Fitting a nanobody to fluoroacetyl-CoA thioesterase

A protein surface that mixes hydrophobic side chains, charges and exposed backbone poses a chemical problem: a binder gains by covering the oily parts, but pays for each polar group it takes out of water without supplying a partner. Here that surface belongs to fluoroacetyl-CoA thioesterase from Alphaproteobacteria, and the binder is a 123-residue nanobody. All structures are modelled, and all binding effects are predicted from them rather than measured.

The target sequence: MVQTLEVGATHTLDVLVTDANTAAHLAENGETLPPVFATPFMLAAMERACAAILSTTLEDGDVSVGAKIDVSHVAPSPVGVEVLTTARFTDREGPLYWFDVSAKDPGGLIGKGRIARAILSMDNLMARAEVRR

The starting nanobody: QVQLVESGGGLAKPGGSLRLSCVATGTSVRDAYSGWYRQAPGKDRELVAEILHNGQTGYADSVKGRFTISRDDAKNAVYLQMSDLKSEDTAVYYCNIIDPYLAGGGVAQDSYWGQGTRVTVSS

The two are predicted to dock like this:
Amino acid sequence: MVQTLEVGATHTLDVLVTDANTAAHLAENGETLPPVFATPFMLAAMERACAAILSTTLEDGDVSVGAKIDVSHVAPSPVGVEVLTTARFTDREGPLYWFDVSAKDPGGLIGKGRIARAILSMDNLMARAEVRR
Amino acid sequence: QVQLVESGGGLAKPGGSLRLSCVATGTSVRDAYSGWYRQAPGKDRELVAEILHNGQTGYADSVKGRFTISRDDAKNAVYLQMSDLKSEDTAVYYCNIIDPYLAGGGVAQDSYWGQGTRVTVSS
Repeated sequence: MVQTLEVGATHTLDVLVTDANTAAHLAENGETLPPVFATPFMLAAMERACAAILSTTLEDGDVSVGAKIDVSHVAPSPVGVEVLTTARFTDREGPLYWFDVSAKDPGGLIGKGRIARAILSMDNLMARAEVRR
Repeated sequence: QVQLVESGGGLAKPGGSLRLSCVATGTSVRDAYSGWYRQAPGKDRELVAEILHNGQTGYADSVKGRFTISRDDAKNAVYLQMSDLKSEDTAVYYCNIIDPYLAGGGVAQDSYWGQGTRVTVSS
């Protein structure tokens, strides 16, 4: 089969937890949310790590996009710690590139799961988006 | 409604050739991920050839050098040229077309399949 990306390829990102990426920062309309690293920002870091791996194999005119996310966030991280997020490529099923993802802070594992991203034409993606107006 | 119609199967002798065709309606083969799978009696369906959105091709080791997958955007079709056929190539052959945008939307994988075309290779 086509092998454009080596199984086991990895990428790690550092994210500093600040007031701006806490759940409390996302609160609106009188909501009370805790001042710890928000799940959406952990997921964004995981997606960015996957995309960084795929960027090494993208051809001109291609992009990767998020497809599936199955991730657990299992520990809170306080403002001031660094979160290390690692993606590892495992396999491809047609357009879907699968990754094992994990995140950890100084206290250990804070999240893990599996993410799929698809590779497709930028022009096709934008054309499909435009028809939704 | 997506429809895939396979044709071109039949009886061949060892060393012979066949050309399978898969004509799609309701979806485009351009920029899609396409493949030919086969299933012999009592065996799991296996991918034998694929062509990615960008035209890159890949083959199972058992058919490498003997089979060629191709795509014709104007006819909206995917082909499998089979040469140097062997008895172990006997199977029902299925074409599969995946729209990568739909795969990214969380839709069930492998949603577009044809009904199959039988290839029998016997002496």

Numbering runs sequentially along each chain, without an antibody scheme. Each step alters the running best, initially the starting nanobody.

Step 1 is H53K/Y101D. The binder's H53, in CDR2, hydrogen bonds to target D62 and touches L120, while its Y101, in CDR3, lies against the target's helical L125 and R128. The complex bearing H53K/Y101D is predicted to be much looser than with the running best. K53 forms a salt bridge with target D62, but D101 keeps only R128, and hydrogen bonds elsewhere disappear. Matching charges apparently cannot repay these losses, though neither change can be blamed alone.

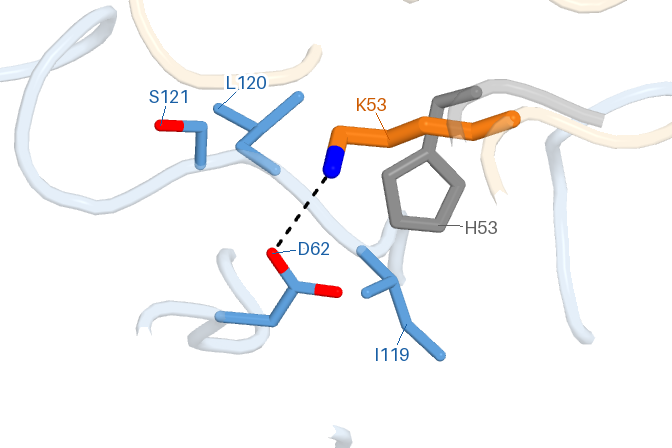
H53K beside target D62, L120 and S121, with the old side chain gray, the new one orange and target residues blue. Dashes in these pictures mark polar contacts in a single prediction; the text counts only contacts that most of the models share.

Step 2 is Y33H/L102S. The binder's Y33, in CDR1, covers the target loop at G94 and P95 and hydrogen bonds to the backbone of target I119; L102, in CDR3, grazes target R128. This pair tends to worsen predicted binding. H33 still meets the loop but lacks the hydrogen bond, and S102 has no lasting contact. A smaller, more polar ring may cover the loop less well.

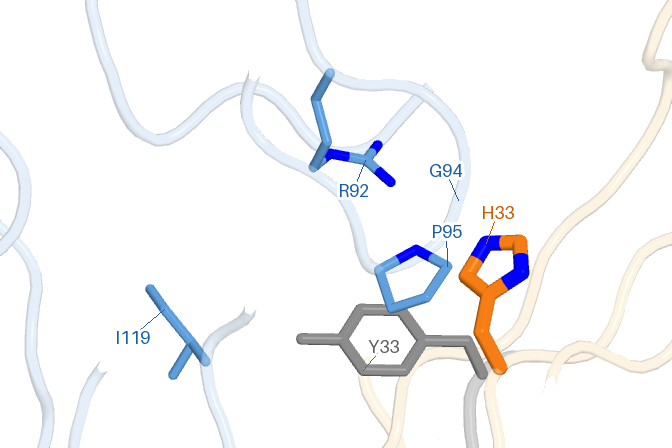
Y33H with target R92, G94, P95 and I119.

Step 3 is G58Q/Y59K, in CDR2. The binder's G58 brushes target M1 and V2, and its Y59 forms a backbone-to-backbone hydrogen bond with M1. Predicted binding after these changes: sharply reduced. The model finds no reliable placement for the nanobody, so new contacts cannot be read. Disturbing the fit around the target's N-terminus is one possible cause.

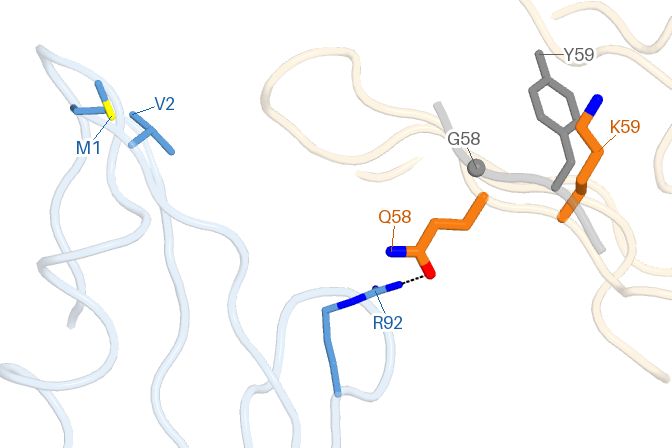
G58Q/Y59K with target M1, V2 and R92.

Step 4 is P100V, replacing a CDR3 proline that rests against target P95 and L120. Per the model, P100V probably lowers affinity. Valine keeps both partners, and CDR3 gains contacts with target V65 and L96, but binder Y33 loses its hydrogen bond and Y101 leaves target L125. In this sequence context, releasing the proline's backbone constraint may rearrange the loop unhelpfully.

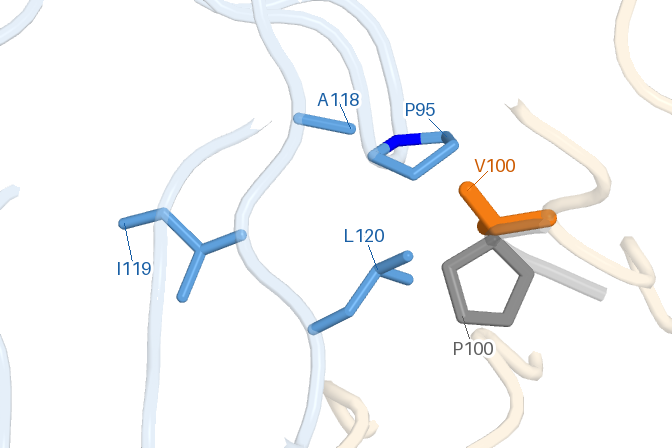
P100V with target P95, A118, I119 and L120.

Step 5 is Y33D/P100L/G106K. The binder's Y33 and P100 both contact target P95, while G106, in CDR3, only skims target K68. The computed effect on binding is strongly unfavorable. No dependable pose emerges. Putting a carboxylate where an aromatic ring covers proline is plausibly costly, but the other changes may contribute.

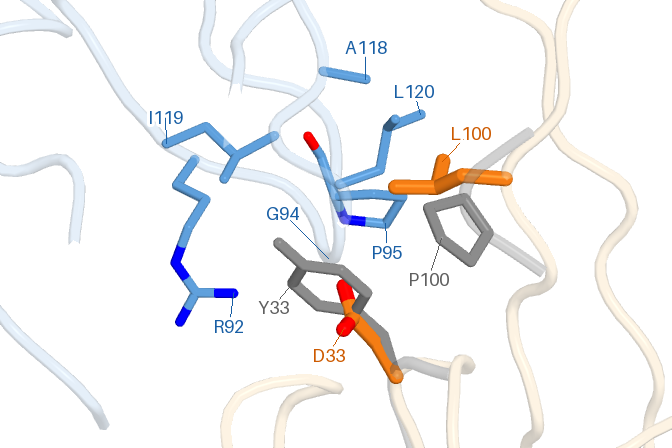
P100L and Y33D laid onto the earlier design's pose, with target G94, P95, I119 and L120.

Step 6 is N54L/G106W. The binder's N54, in CDR2, hydrogen bonds to target E59, and G106 lies at the edge of target K68. N54L/G106W makes predicted binding weaker. L54 now meets target D62 and W106 reaches target L96, while binder H53 loses D62 and Y33 loses its hydrogen bond. Leucine cannot replace the amide's bond and may disrupt this acidic patch.

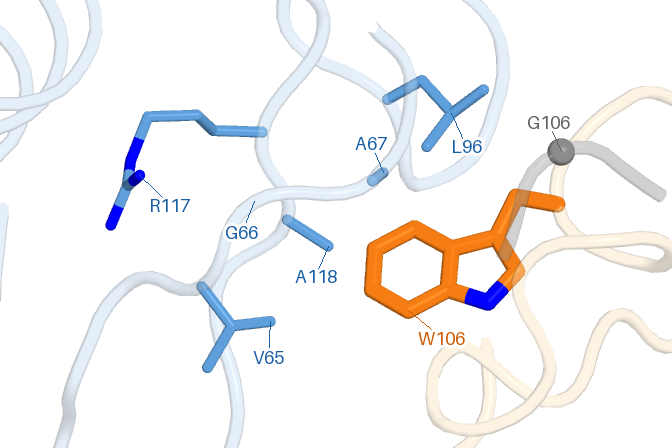
G106W with target V65, A67, L96 and A118, the old binder laid onto the new pose.

Step 7 is A103L, at a CDR3 alanine touching target P95 and L96. The modelled complex is likely about as tight as with the running best, and the change is not kept. Leucine makes only glancing contact with target V65, A67, A118 and L120, while binder Y101 gains target L120 and N124. Gains and losses seem to cancel.

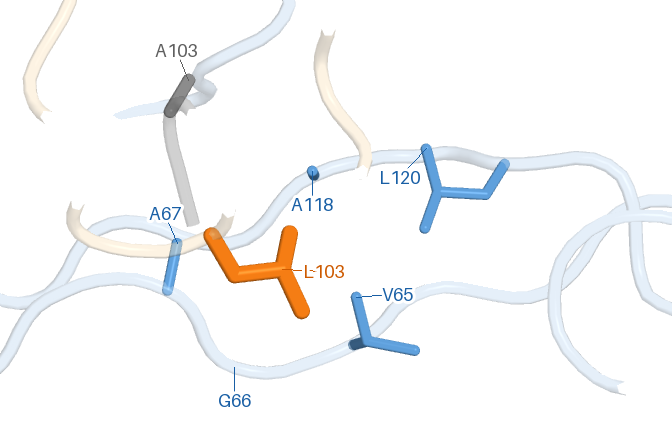
A103L with target V65, A67, A118 and L120, the old binder laid onto the new pose.

Step 8 is E50S/L52Y/Y101Q. In CDR2, E50 touches target M1 and V2, hydrogen bonds to the V2 backbone and forms a salt bridge with target R92. Binder L52 meets V2 and R92, and Y101 meets the target helix. Together these changes tend to worsen predicted binding greatly. The model settles on no trustworthy arrangement. Losing the well-connected glutamate is a reasonable suspect, although it is not tested alone.

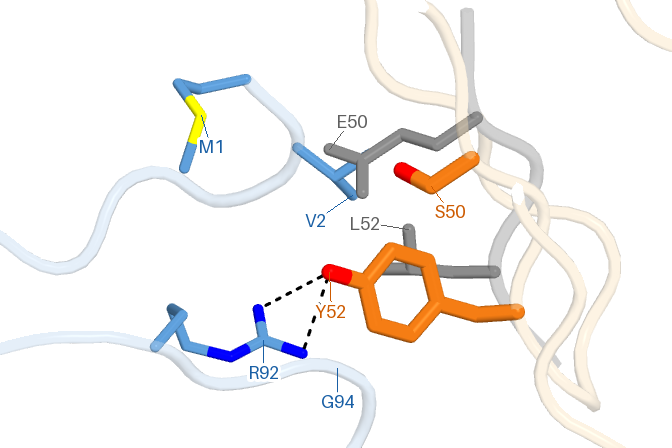
L52Y and E50S with target M1, V2 and R92.

Step 9 is Y33W, replacing the tyrosine that covers target G94 and P95 and bonds to the I119 backbone. Predicted binding after Y33W: improved. Tryptophan keeps the loop contacts without the hydrogen bond; binder Y101 gains target L120, and L52 loses target R92. Since histidine also lacks that bond, a broad ring over the glycine and proline seems to matter more than the bond itself. Y33W is carried forward.

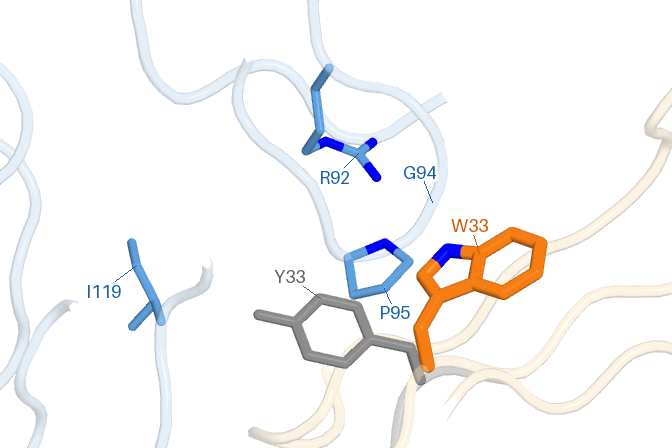
Y33W with target R92, G94, P95 and I119.

Step 10 is L52G/H53F/A108G. Binder L52 touches target V2, and H53 bonds to target D62 while resting on I119 and L120; A108, in CDR3, has no stable partner. Per the model, this combination probably lowers affinity a great deal. G52 loses contact, F53 lies along target I119, L120 and S121 without the D62 bond, and the nanobody shifts, breaking its hydrogen bonds to the target's N-terminal backbone. The CDR2 changes may remove supports that hold it in register.

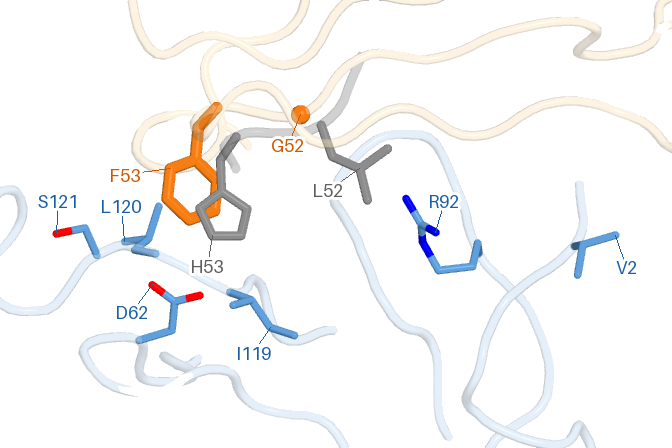
H53F and L52G with target V2, D62, I119 and L120.

Step 11 is G58T/Y59F/I98F. The binder's G58 and Y59 adjoin the target's N-terminus, and I98, in CDR3, touches target P95. The predicted effect on binding is strongly unfavorable. F98 spreads over target E93, P95 and L96, and T58 meets target Q3, but the pose moves: binder L47, E50 and F59 all lose their hold on target M1. New contacts apparently do not compensate for releasing the N-terminus.

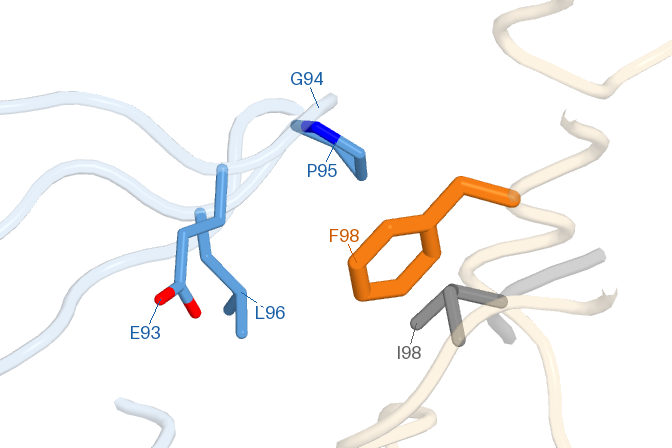
I98F with target E93, G94, P95 and L96.

Step 12 is R30L/N54I. Binder R30, in CDR1, has no persistent contact, while N54 bonds to target E59. R30L/N54I makes modelled binding weaker. L30 remains unengaged, I54 just grazes target D62, and binder H53 moves its hydrogen bond from D62 to the target's I119 backbone. Both hydrophobic replacements of N54 thus accompany the same break with D62, suggesting that this corner prefers a polar residue.

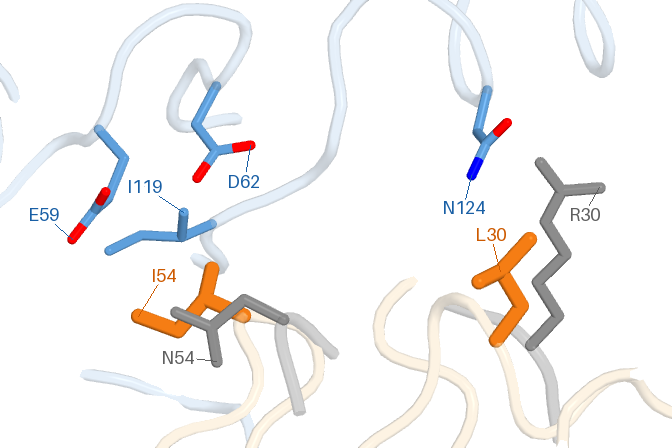
N54I and R30L with target E59, D62, I119 and N124.

Step 13 is Y101W, at the tyrosine now lying against target L120, L125 and R128. The complex bearing Y101W is predicted to be about as tight as with the running best, so tyrosine stays. Tryptophan retains those partners and adds target V65. This patch seems to accept either aromatic ring without rewarding the extra size.

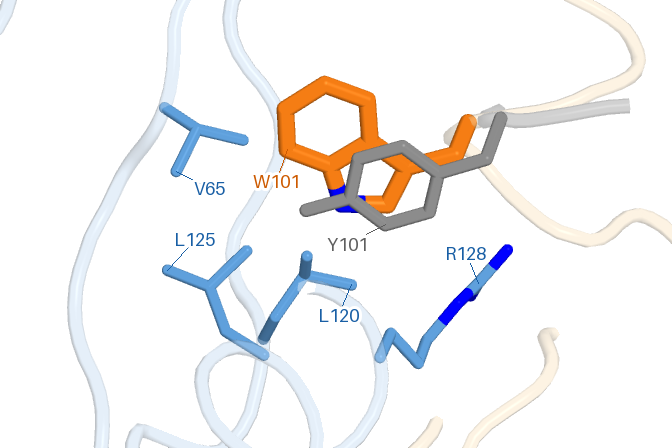
Y101W with target V65, L120, L125 and R128.

Step 14 is P100V/L102G/A108G, all in CDR3. P100 touches target P95, L102 brushes target R128, and A108 has no regular partner. This set tends to improve predicted binding and joins the running best. V100 meets target P95 and A118, binder V107 reaches target L96, and Y101 trades target R128 for V65. The glycines add no contacts but may let the loop settle differently. P100V alone was unfavorable in step 4, so its value may depend on the glycines or on W33, or the glycines may supply the gain themselves.

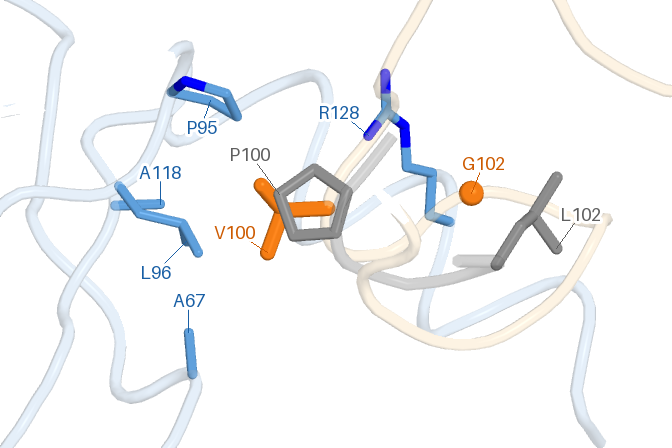
P100V and L102G with target P95, L96, A118 and R128.

Step 15 is D31G/A103G. In the running best, CDR1's D31 hydrogen bonds to target N124, and A103 no longer has a steady partner. Predicted binding after D31G/A103G: improved, and both changes are kept. G31 merely brushes N124 and G103 makes no lasting contact, but binder V107 gains target E93 and P95. The benefit may be indirect, with backbone freedom letting CDR3 lie closer to the target loop; neither glycine is tested separately.

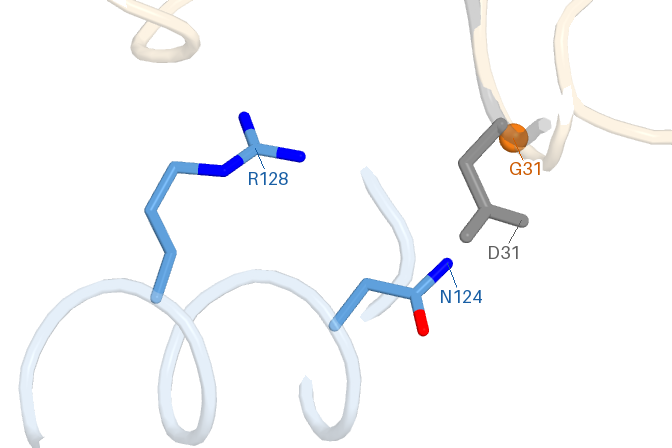
D31G with target N124 and R128.

Step 16 is Y101P. The tyrosine now rests on target V65 and L125 and hydrogen bonds to the backbone of target G66. Per the model, Y101P probably lowers affinity. Proline manages only a light touch on target R128, presumably because it lacks the reach to cover the hydrophobic patch and has no hydrogen bond donor.

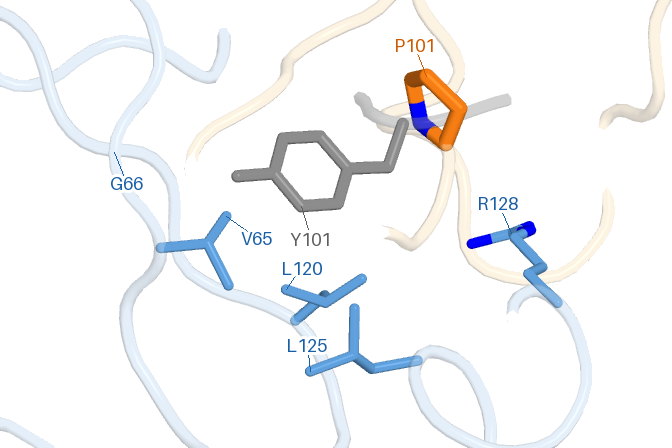
Y101P with target V65, G66, L125 and R128.

Step 17 is Y101R/G102R/G108N. Binder Y101 engages target V65, G66 and L125, while the glycines lightly touch target R128 and E93, respectively. The computed effect on binding is strongly unfavorable. R101 meets only target L120, R102 grazes R128, N108 has no stable contact, and binder V107 loses target P95. Positive charge near R128, loss of the ring and reduced loop freedom could all contribute.

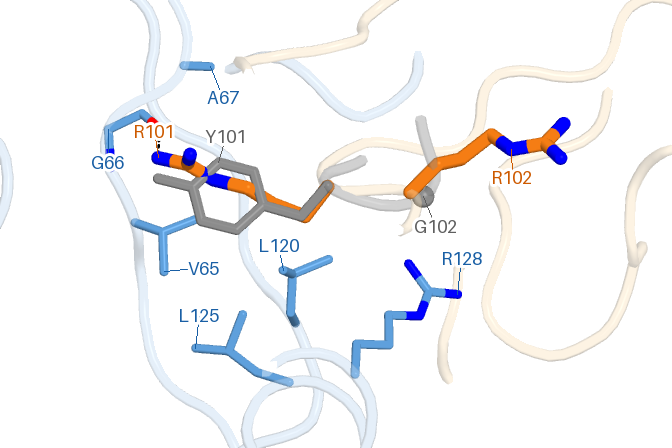
Y101R and G102R with target V65, L120, L125 and R128.

Step 18 is D99W, replacing a CDR3 aspartate that forms a salt bridge with target R128. D99W makes predicted binding weaker. Tryptophan lies against target N124 and R128, but the added surface apparently does not replace the charge pair.

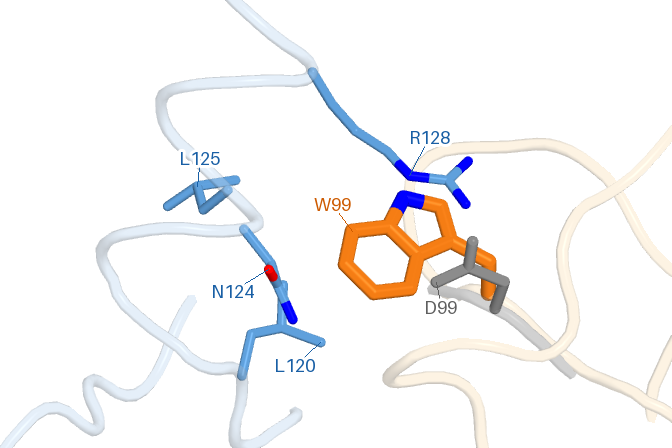
D99W with target L120, N124, L125 and R128.

The overall best is the design from step 15, carrying D31G/Y33W/P100V/L102G/A103G/A108G. It is predicted to bind far better than the start, and its interface is modelled with confidence.

Its sequence: QVQLVESGGGLAKPGGSLRLSCVATGTSVRGAWSGWYRQAPGKDRELVAEILHNGQTGYADSVKGRFTISRDDAKNAVYLQMSDLKSEDTAVYYCNIIDVYGGGGGVGQDSYWGQGTRVTVSS

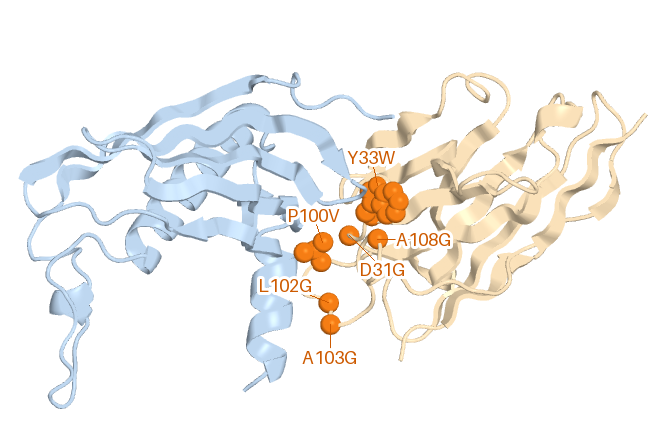
The whole final complex, with the target pale blue, the binder pale orange and side chains that differ from the start as orange spheres.

The predictions favor a binder that holds the target's N-terminus through framework L47 and CDR2's E50, L52, Q56 and Y59 backbone, with the acid at 50 also pairing with target R92. They favor polar hydrogen bonders at binder 53 and 54, facing target D62 and E59, and an acid at 99 opposite target R128. Binder D110 also pairs with target K68 in the final model, though no step tests it.

Around the target's P95 loop, the predictions favor hydrophobic cover: a broad aromatic at binder 33, supported by aliphatic I98, V100 and V107. Binder 101 is best served by an aromatic ring against target V65 and L125. Glycines at binder 31, 102, 103 and 108 are favored in the combinations tried, perhaps because they let other residues fit. The models argue against hydrophobic residues at 54, small or charged replacements for the aromatics at 33 and 101, and added bulk that comes at the cost of a salt bridge or the hold on the target's N-terminus.